Scientist: The target is a NUDIX domain-containing protein from Parageobacillus, with this sequence: MAEARIFGDRLEHVHYHVRKGAYAVSINDGMVAAVKTPTGYFLPGGGLEGTEILENCLKREVLGETGHHIRILLFIGRAQKYFYSTTFHDYMDSAGFFYIAEMWESTILFAKKTTN

The starting binder is a nanobody, numbered sequentially along its chain: QVQLQESGGGLVQPGGSLRLSCAASGRTSGMNLLSWFRQAPGKEREFVAVANLDTGATFYADSVQGRFTVSRDDAKNTVYLQMNSLKPEDTAVYYCAIIVLHFPRLDSLYWGQGTQVTVSA

Folding the sequences together gives this model.
């Protein structure tokens, strides 16, 4: 398993709620597919539900967020973030799994972000 | 803030080899995915290869699999694209790009200016 890139500070005496999520990197013609929120741009994706595998989670989340189907090409990395979630009222150990994916029939239907 | 500079392009005979370089000037604090793209005249920019700079994982487009290899020199903050067995259809301007992620946030995308590769039949 590839080593995760770590974000946030893990507190020593805190019980963390563990969540896994899958996220898609889709690049077409110099642009990246992203989900715009009030707090910034995020890769399409989200957390696992029930017993689903990561690839099914990714397809479900991307379809729900963007309206596009994807073809998953490659797992390219993972990250982990330790934080307190005001949404879940819990300390979170959030693990993200990143995939290169192609969006089917896609022109991007949501806001794009670049920092060039 | 990062600036990317490609180099190593040129004119080569079919079956020949070239090594492209992508030198980064600056630092990024997130998870960095370095990608190579190319654009042939009259065509859209297409994906060539990607490397996760944290783990070393790589992926290649089907059209270049087995012929192209990504490597890096961390001391020089440089990523290379070794292109072997070049074909006329590999003729394009080659670009490097870095996607910076601060999970789950997409932080930034940086592009180089491109380097021309010409494979003459």
């Amino acid at each position: 398993m590839a080593e995760a890139r770590i974000f946030g500070d893990r507190l020593e005496h805190v019980h963390y709620h563990v969540r896994k999520g899958a996220y898609a990197v889709s690049i077409n013609d110099g642009m990246v597919a992203a989900v715009k929120t009030p707090t910034g741009y995020f890769l399409p994706g989200g957390g696992l539900e029930g017993t689903e595998i990561l690839e099914n989670c990714l397809k479900r989340e991307v379809l729900g967020e963007t309206g596009h189907h994807i073809r998953i090409l490659l797992f390219i990395g993972r990250a982990q973030k330790y934080f307190y979630s005001t949404t879940f009222h819990d300390y979170m150990d959030s693990a993200g799994f990143f995939y290169i994916a192609e969006m089917w029939e896609s022109t991007i239907l949501f806001a794009k972000k670049t920092t060039n | 803030q990062v600036q990317l500079q490609e180099s190593g392009g040129g004119l080569v005979q079919p079956g020949g080899s070239l090594r492209l370089s992508c030198a980064a000037s600056g630092r990024t604090s997130g998870m960095n995915l370095l990608s190579w793209f190319r654009q042939a005249p009259g065509k859209e920019r297409e994906f060539v290869a990607v490397a996760n700079l944290d783990t070393g994982a790589t992926f290649y487009a089907d059209s270049v699999q087995g012929r192209f290899t990504v490597s890096r020199d961390d001391a020089k903050n440089t990523v290379y694209l070794q292109m072997n067995s070049l074909k006329p259809e590999d003729t394009a301007v080659y670009y490097c790009a870095i996607i910076v992620l601060h999970f789950p946030r997409l932080d930034s995308l940086y592009w180089g200016q491109g380097t021309q590769v010409t494979v003459s039949a």

All structures and binding outcomes here are computer predictions rather than measurements.

In the first round, is binding preserved, improved or reduced by M31D? The binder's Met31, in CDR1, touches target Arg5 and Phe98.

Colleague: Reduced, the model predicts. Aspartate forms a salt bridge with Arg5 but loses Phe98, so the charge pair probably cannot repay the lost hydrophobic contact.

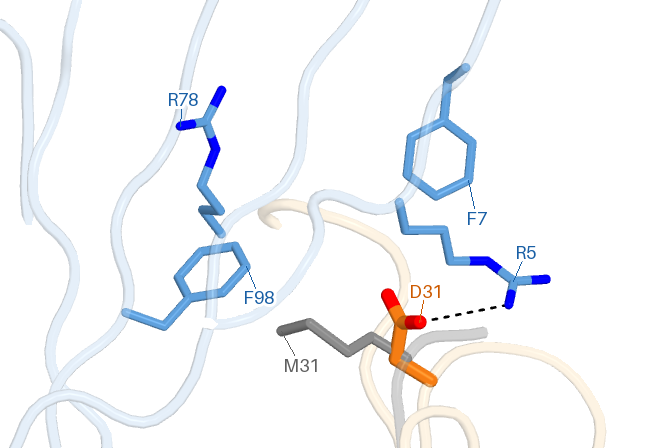
M31D beside target Arg5 and Phe98, with the old side chain gray, the new one orange and target residues blue. The close-ups each come from a single predicted structure, whose polar contacts are dashed; only those that persist from model to model count as bonds in the text.

Scientist: Evaluate the effect of Y110N on affinity. This CDR3 tyrosine makes no consistent contact with the target.

Colleague: No discernible effect is predicted. Asparagine makes none either, so the position seems to contribute little. We keep the starting design.

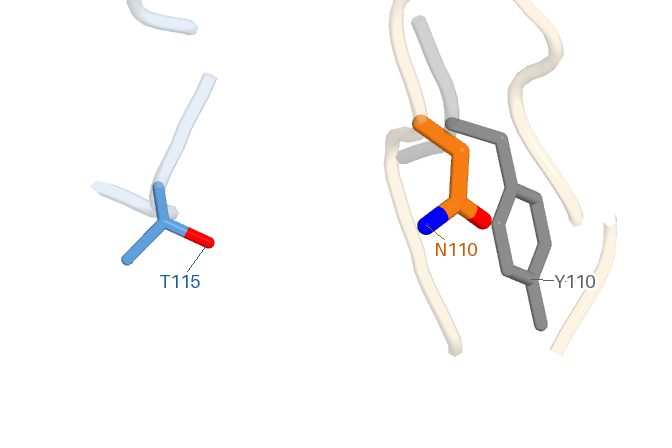
Y110N with target Thr115.

Scientist: Could you tell me whether L106F with L109V, both in CDR3, is likely to hurt? Leu106 touches target Val32 and shares a backbone hydrogen bond with Tyr41, while Leu109 only grazes target Gly30.

Colleague: Yes, it likely hurts. Phe106 keeps those interactions and adds contact with target Tyr41 and Lys113, and Val109 makes a backbone hydrogen bond with Lys113. These gains don't explain the decline, and neither replacement can be singled out.

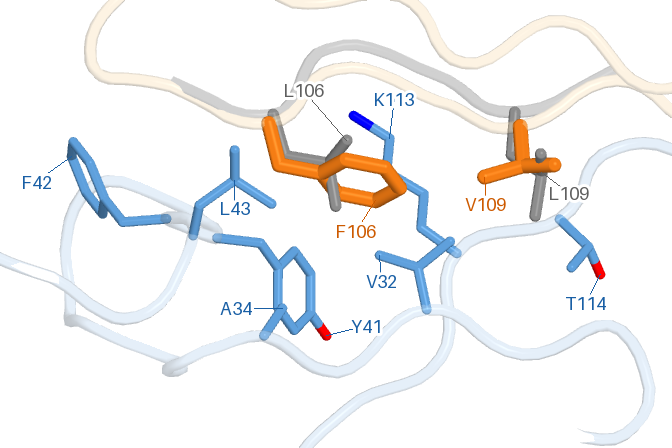
L106F and L109V near target Val32, Tyr41 and Lys113.

Scientist: Is binding preserved, improved or reduced by P104E? This CDR3 proline rests against target Phe42.

Colleague: Greatly improved, in the prediction, making this the best design so far. Glutamate keeps Phe42, reaches target Tyr23, forms a salt bridge with Lys81 and makes a backbone hydrogen bond with Leu43. The charge may help, or removing proline's rigid ring may let the loop settle.

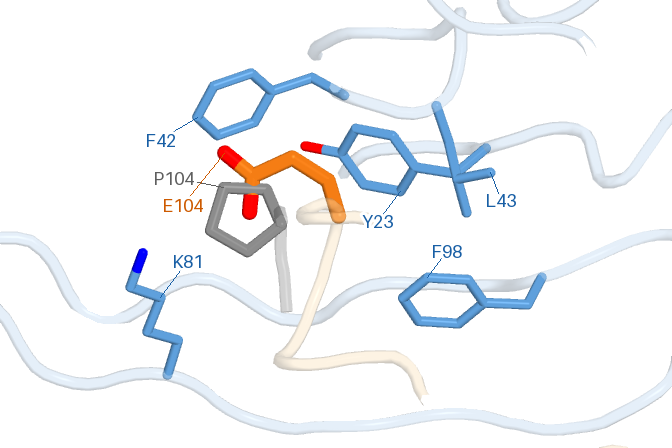
P104E among target Tyr23, Phe42, Leu43 and Lys81.

Scientist: With Glu104 carried forward, evaluate N52D. Asn52, in CDR2, touches target Ile76 and hydrogen-bonds to its backbone.

Colleague: Predicted affinity decreases. Aspartate gives up Ile76 for a salt bridge with target Arg5. Asparagine's amide can donate a hydrogen bond where a carboxylate cannot, which may be what this site needs.

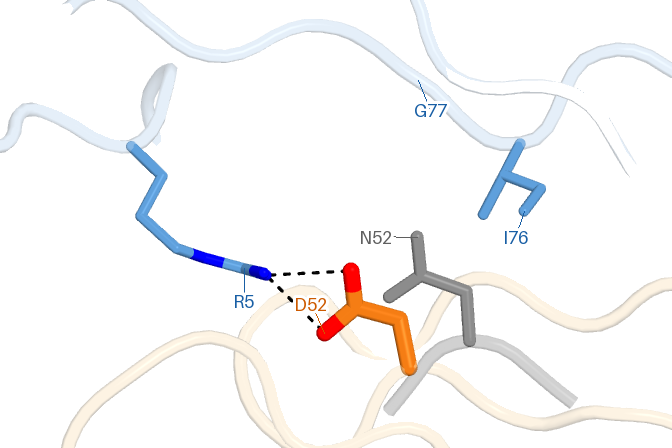
N52D near target Arg5 and Ile76.

Scientist: Is I99F likely to hurt? Ile99, in CDR3, lies against target Ile27 and Val32.

Colleague: No, the interaction probably stays the same. Phenylalanine meets the same residues, suggesting this greasy patch accepts either shape. Ile99 stays.

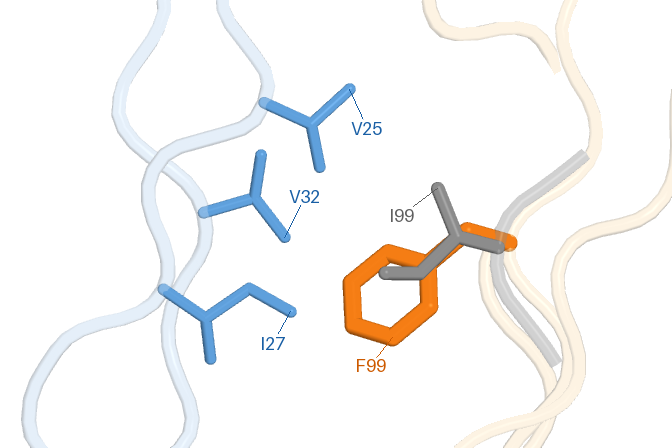
I99F beside target Ile27 and Val32.

Scientist: Does L101Y preserve, improve or reduce binding? The binder's Leu101, also in CDR3, contacts target Leu43.

Colleague: Predicted binding is sharply reduced. Tyrosine reaches target Tyr23, Ala95, Gly96 and Phe98, and hydrogen-bonds to the Ala95 backbone. But the binder shifts, and contacts elsewhere change, including the loss of His102's with target Phe7. The ring may be too large for the original fit.

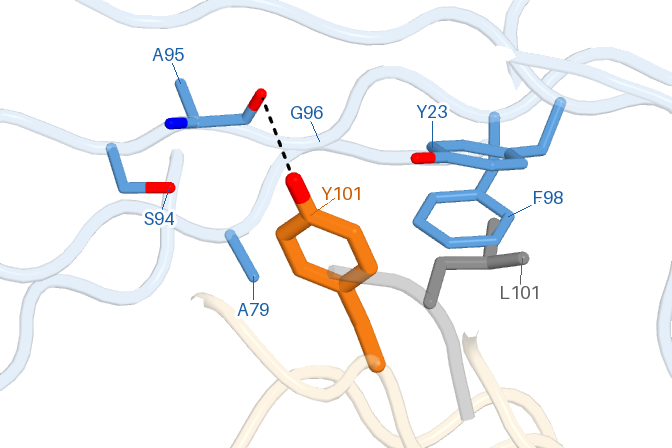
L101Y near target Tyr23, Ala95, Gly96 and Phe98, with the old binder laid onto the new pose.

Scientist: Evaluate F103I. This CDR3 ring nestles among target Phe7, Tyr23, Ala79, Gln80, Lys81, Ser94, Ala95, Gly96 and Phe98.

Colleague: Affinity is expected to decrease. Isoleucine retains only Phe7 and the stretch from Ala79 to Lys81. It probably cannot fill the pocket as a broad, flat ring does.

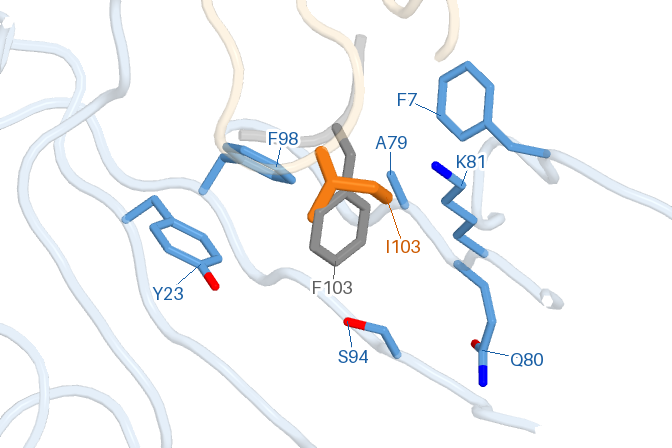
F103I among target Phe7, Tyr23, Ala79, Lys81 and Phe98.

Scientist: Would H102Y with L109M be likely to hurt? In CDR3, His102 touches target Phe7, and Leu109 now touches target Ala111.

Colleague: No, it should actually help, and the pair joins the best design so far. Tyr102 keeps Phe7, Met109 lies against target Val32, and the binder's Ala57 gains target Ile76. A larger ring or a flexible hydrophobic chain could fit better, but the credit can't be divided.

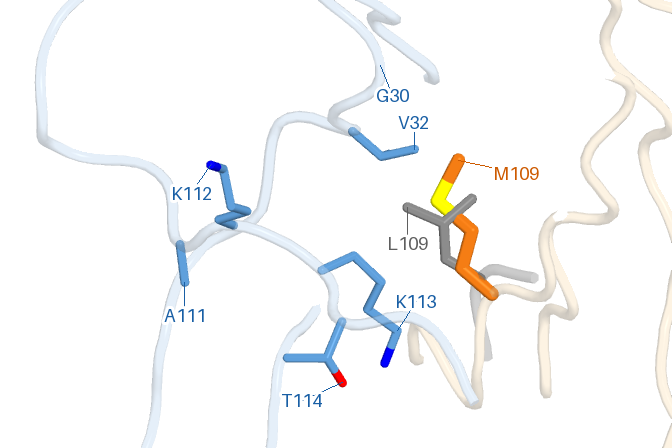
L109M near target Val32 and Ala111.

Scientist: Is binding then preserved, improved or reduced by E104G? At this point Glu104 touches target Tyr23 and Phe42 and keeps its backbone bond with Leu43.

Colleague: Preserved, according to the model. Glycine retains only the backbone bond. That suggests the earlier gain owed more to removing proline than to glutamate's side chain. We keep Glu104.

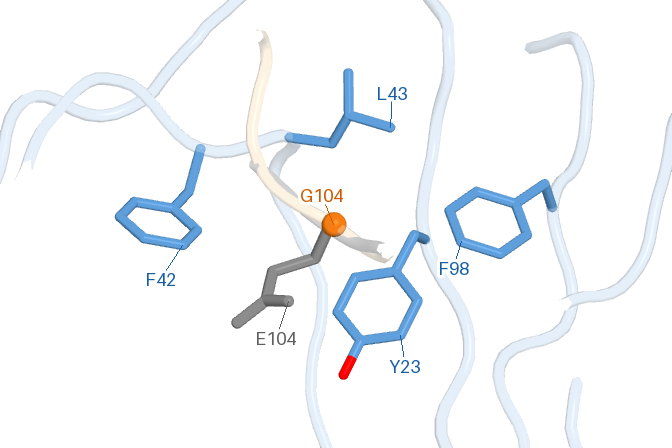
E104G beside target Tyr23, Phe42 and Leu43.

Scientist: Evaluate R105T. This CDR3 arginine leans on target Phe42.

Colleague: There is no discernible change in predicted affinity. Threonine also touches Phe42, so arginine's length and charge appear dispensable. The replacement isn't carried forward.

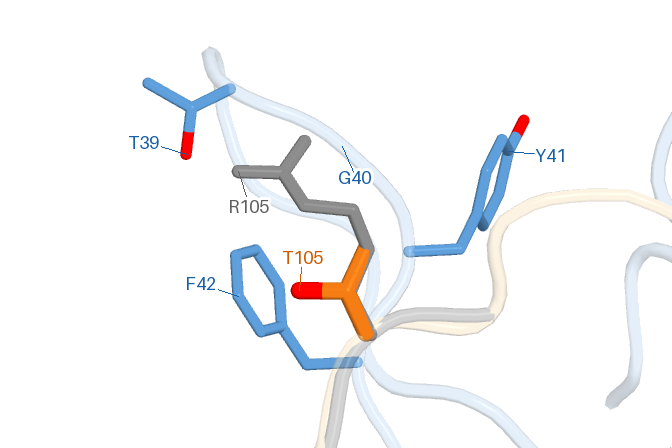
R105T beside target Phe42.

Scientist: Could F59R hurt the interaction? Phe59, in CDR2, covers target Leu73, Leu74 and Ile100.

Colleague: Yes, it likely does. Arginine still reaches both leucines but loses Ile100. A charged tip is probably a poor substitute for a ring on this nonpolar surface.

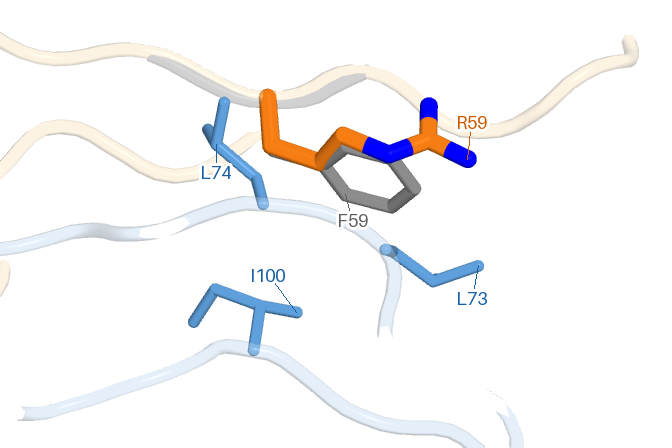
F59R against target Leu73, Leu74 and Ile100.

Scientist: Does F103V preserve, improve or reduce binding? The binder's Phe103 still occupies the pocket lined by target Phe7, Tyr23, Ala79 to Lys81 and Ser94 to Gly96.

Colleague: The prediction is reduced binding. Valine touches only Phe7. As with isoleucine, a smaller branched side chain seems to leave the pocket underfilled.

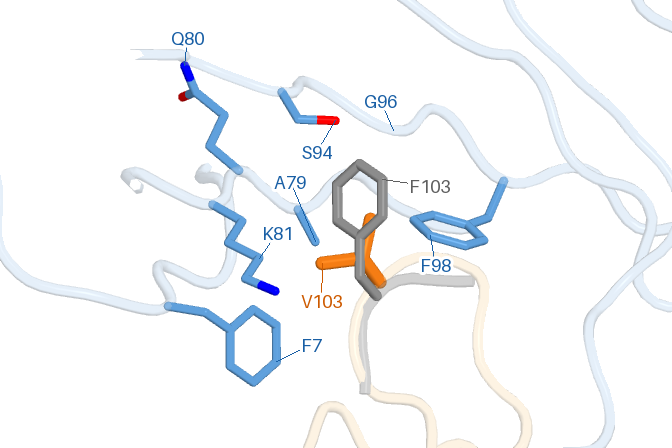
F103V among target Phe7, Ala79, Lys81 and Gly96.

Scientist: Evaluate A57V. Ala57, in CDR2, touches target Ile76.

Colleague: Computed affinity increases, and Val57 enters the best design so far. It keeps Ile76 and adds target Leu74. The extra methyl groups plausibly cover more of this hydrophobic strand.

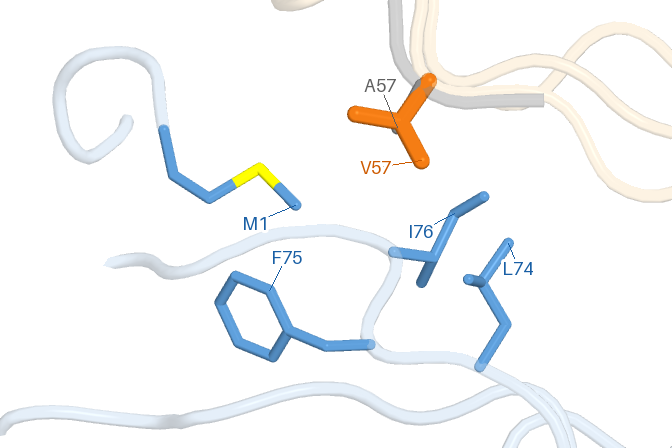
A57V beside target Leu74 and Ile76.

Scientist: Is L33R likely to hurt that design? Leu33, in CDR1, sits against target Val25.

Colleague: Yes, it likely hurts badly. Arginine loses Val25 and merely brushes target Ile76 and Phe98, while the binder's Val50 loses target Ile27. A long, charged side chain probably disrupts this hydrophobic area.

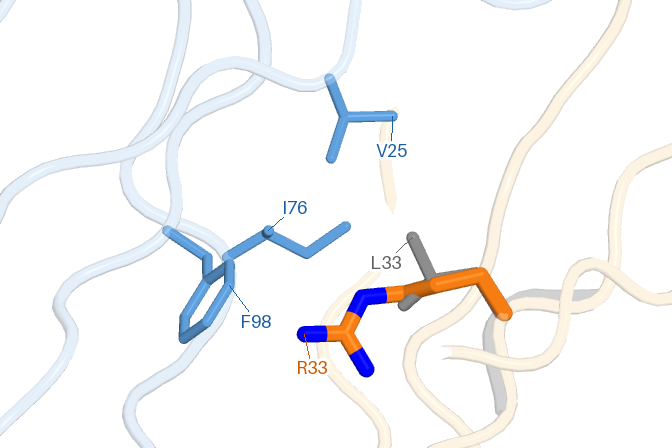
L33R near target Val25, Ile76 and Phe98.

Scientist: Is binding preserved, improved or reduced by L101W with L106V? In CDR3, Leu101 touches target Leu43, while Leu106 touches target Val32 and Tyr41 and has a backbone bond with the latter.

Colleague: Strongly reduced, the model predicts. Trp101 adds target Val25, Ile76 and Phe98. Val106 keeps Tyr41 and trades Val32 for Phe42 and Leu43, and several CDR2 contacts disappear. Crowding at 101 would fit the tyrosine result, but this round doesn't separate the replacements.

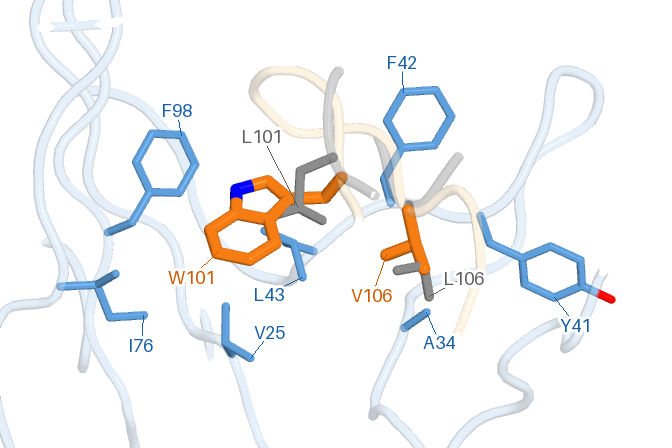
L101W and L106V among target Val25, Tyr41, Leu43 and Phe98.

Scientist: Evaluate M31E. The binder's Met31, in CDR1, currently rests against target Phe98.

Colleague: Predicted affinity falls steeply. Glutamate loses Phe98 and only skims target Arg5, Phe7, Arg78 and Ala79. Both acidic replacements suggest that this position prefers a hydrophobic side chain, despite the nearby arginines.

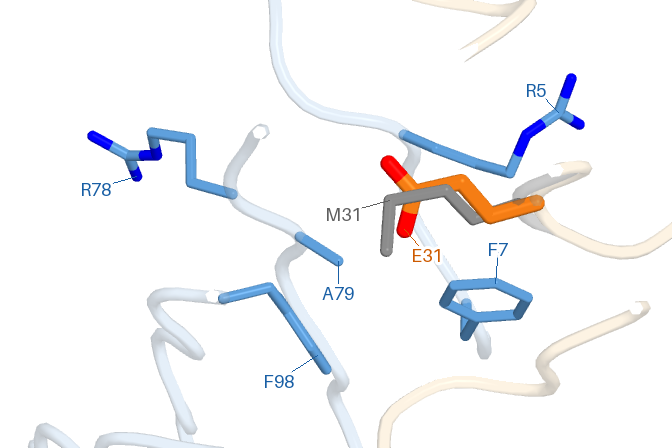
M31E near target Arg5, Phe7, Arg78 and Phe98.

Scientist: Which design comes out best overall?

Colleague: The one carrying A57V, H102Y, P104E and L109M. It is predicted to bind far better than the start, with a confidently modelled interface. Its sequence is: QVQLQESGGGLVQPGGSLRLSCAASGRTSGMNLLSWFRQAPGKEREFVAVANLDTGVTFYADSVQGRFTVSRDDAKNTVYLQMNSLKPEDTAVYYCAIIVLYFERLDSMYWGQGTQVTVSA

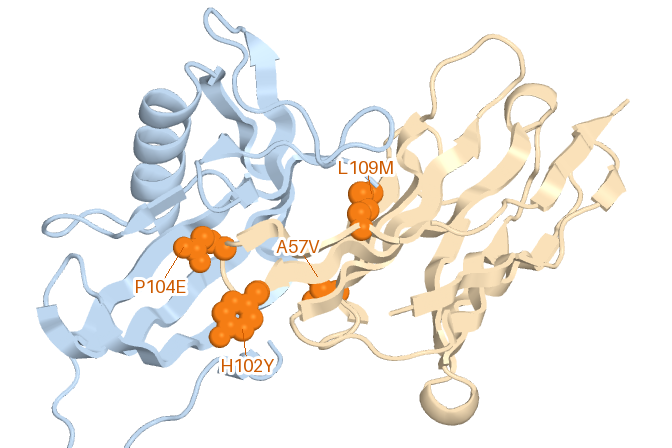
The final complex, with the target pale blue, the binder pale orange and side chains that differ from the start as orange spheres.

Scientist: So what does this target want from a binder?

Colleague: The predictions favor hydrophobic side chains of the right size along its strands. In CDR3, that means an aromatic ring at 103 in the pocket around target Phe7 and Tyr23, and leucine at 101 against Leu43. Binder positions 104 and 106 make backbone bonds with target Leu43 and Tyr41, and glutamate or glycine serves at 104. Tyr102 and Met109 are favored as a pair, while 99, 105 and 110 tolerate the replacements tried.

In CDR1, the predictions favor Met31 against target Phe98 and Leu33 against Val25. In CDR2, they favor Val57 and Phe59 over the target's patch of Leu73, Leu74, Ile76 and Ile100, with Asn52 bonding to the Ile76 backbone.

They argue against proline at 104, bulky rings at 101, smaller side chains at 103 and charges at 31, 33, 52 or 59, even where a new salt bridge to target Arg5 is on offer.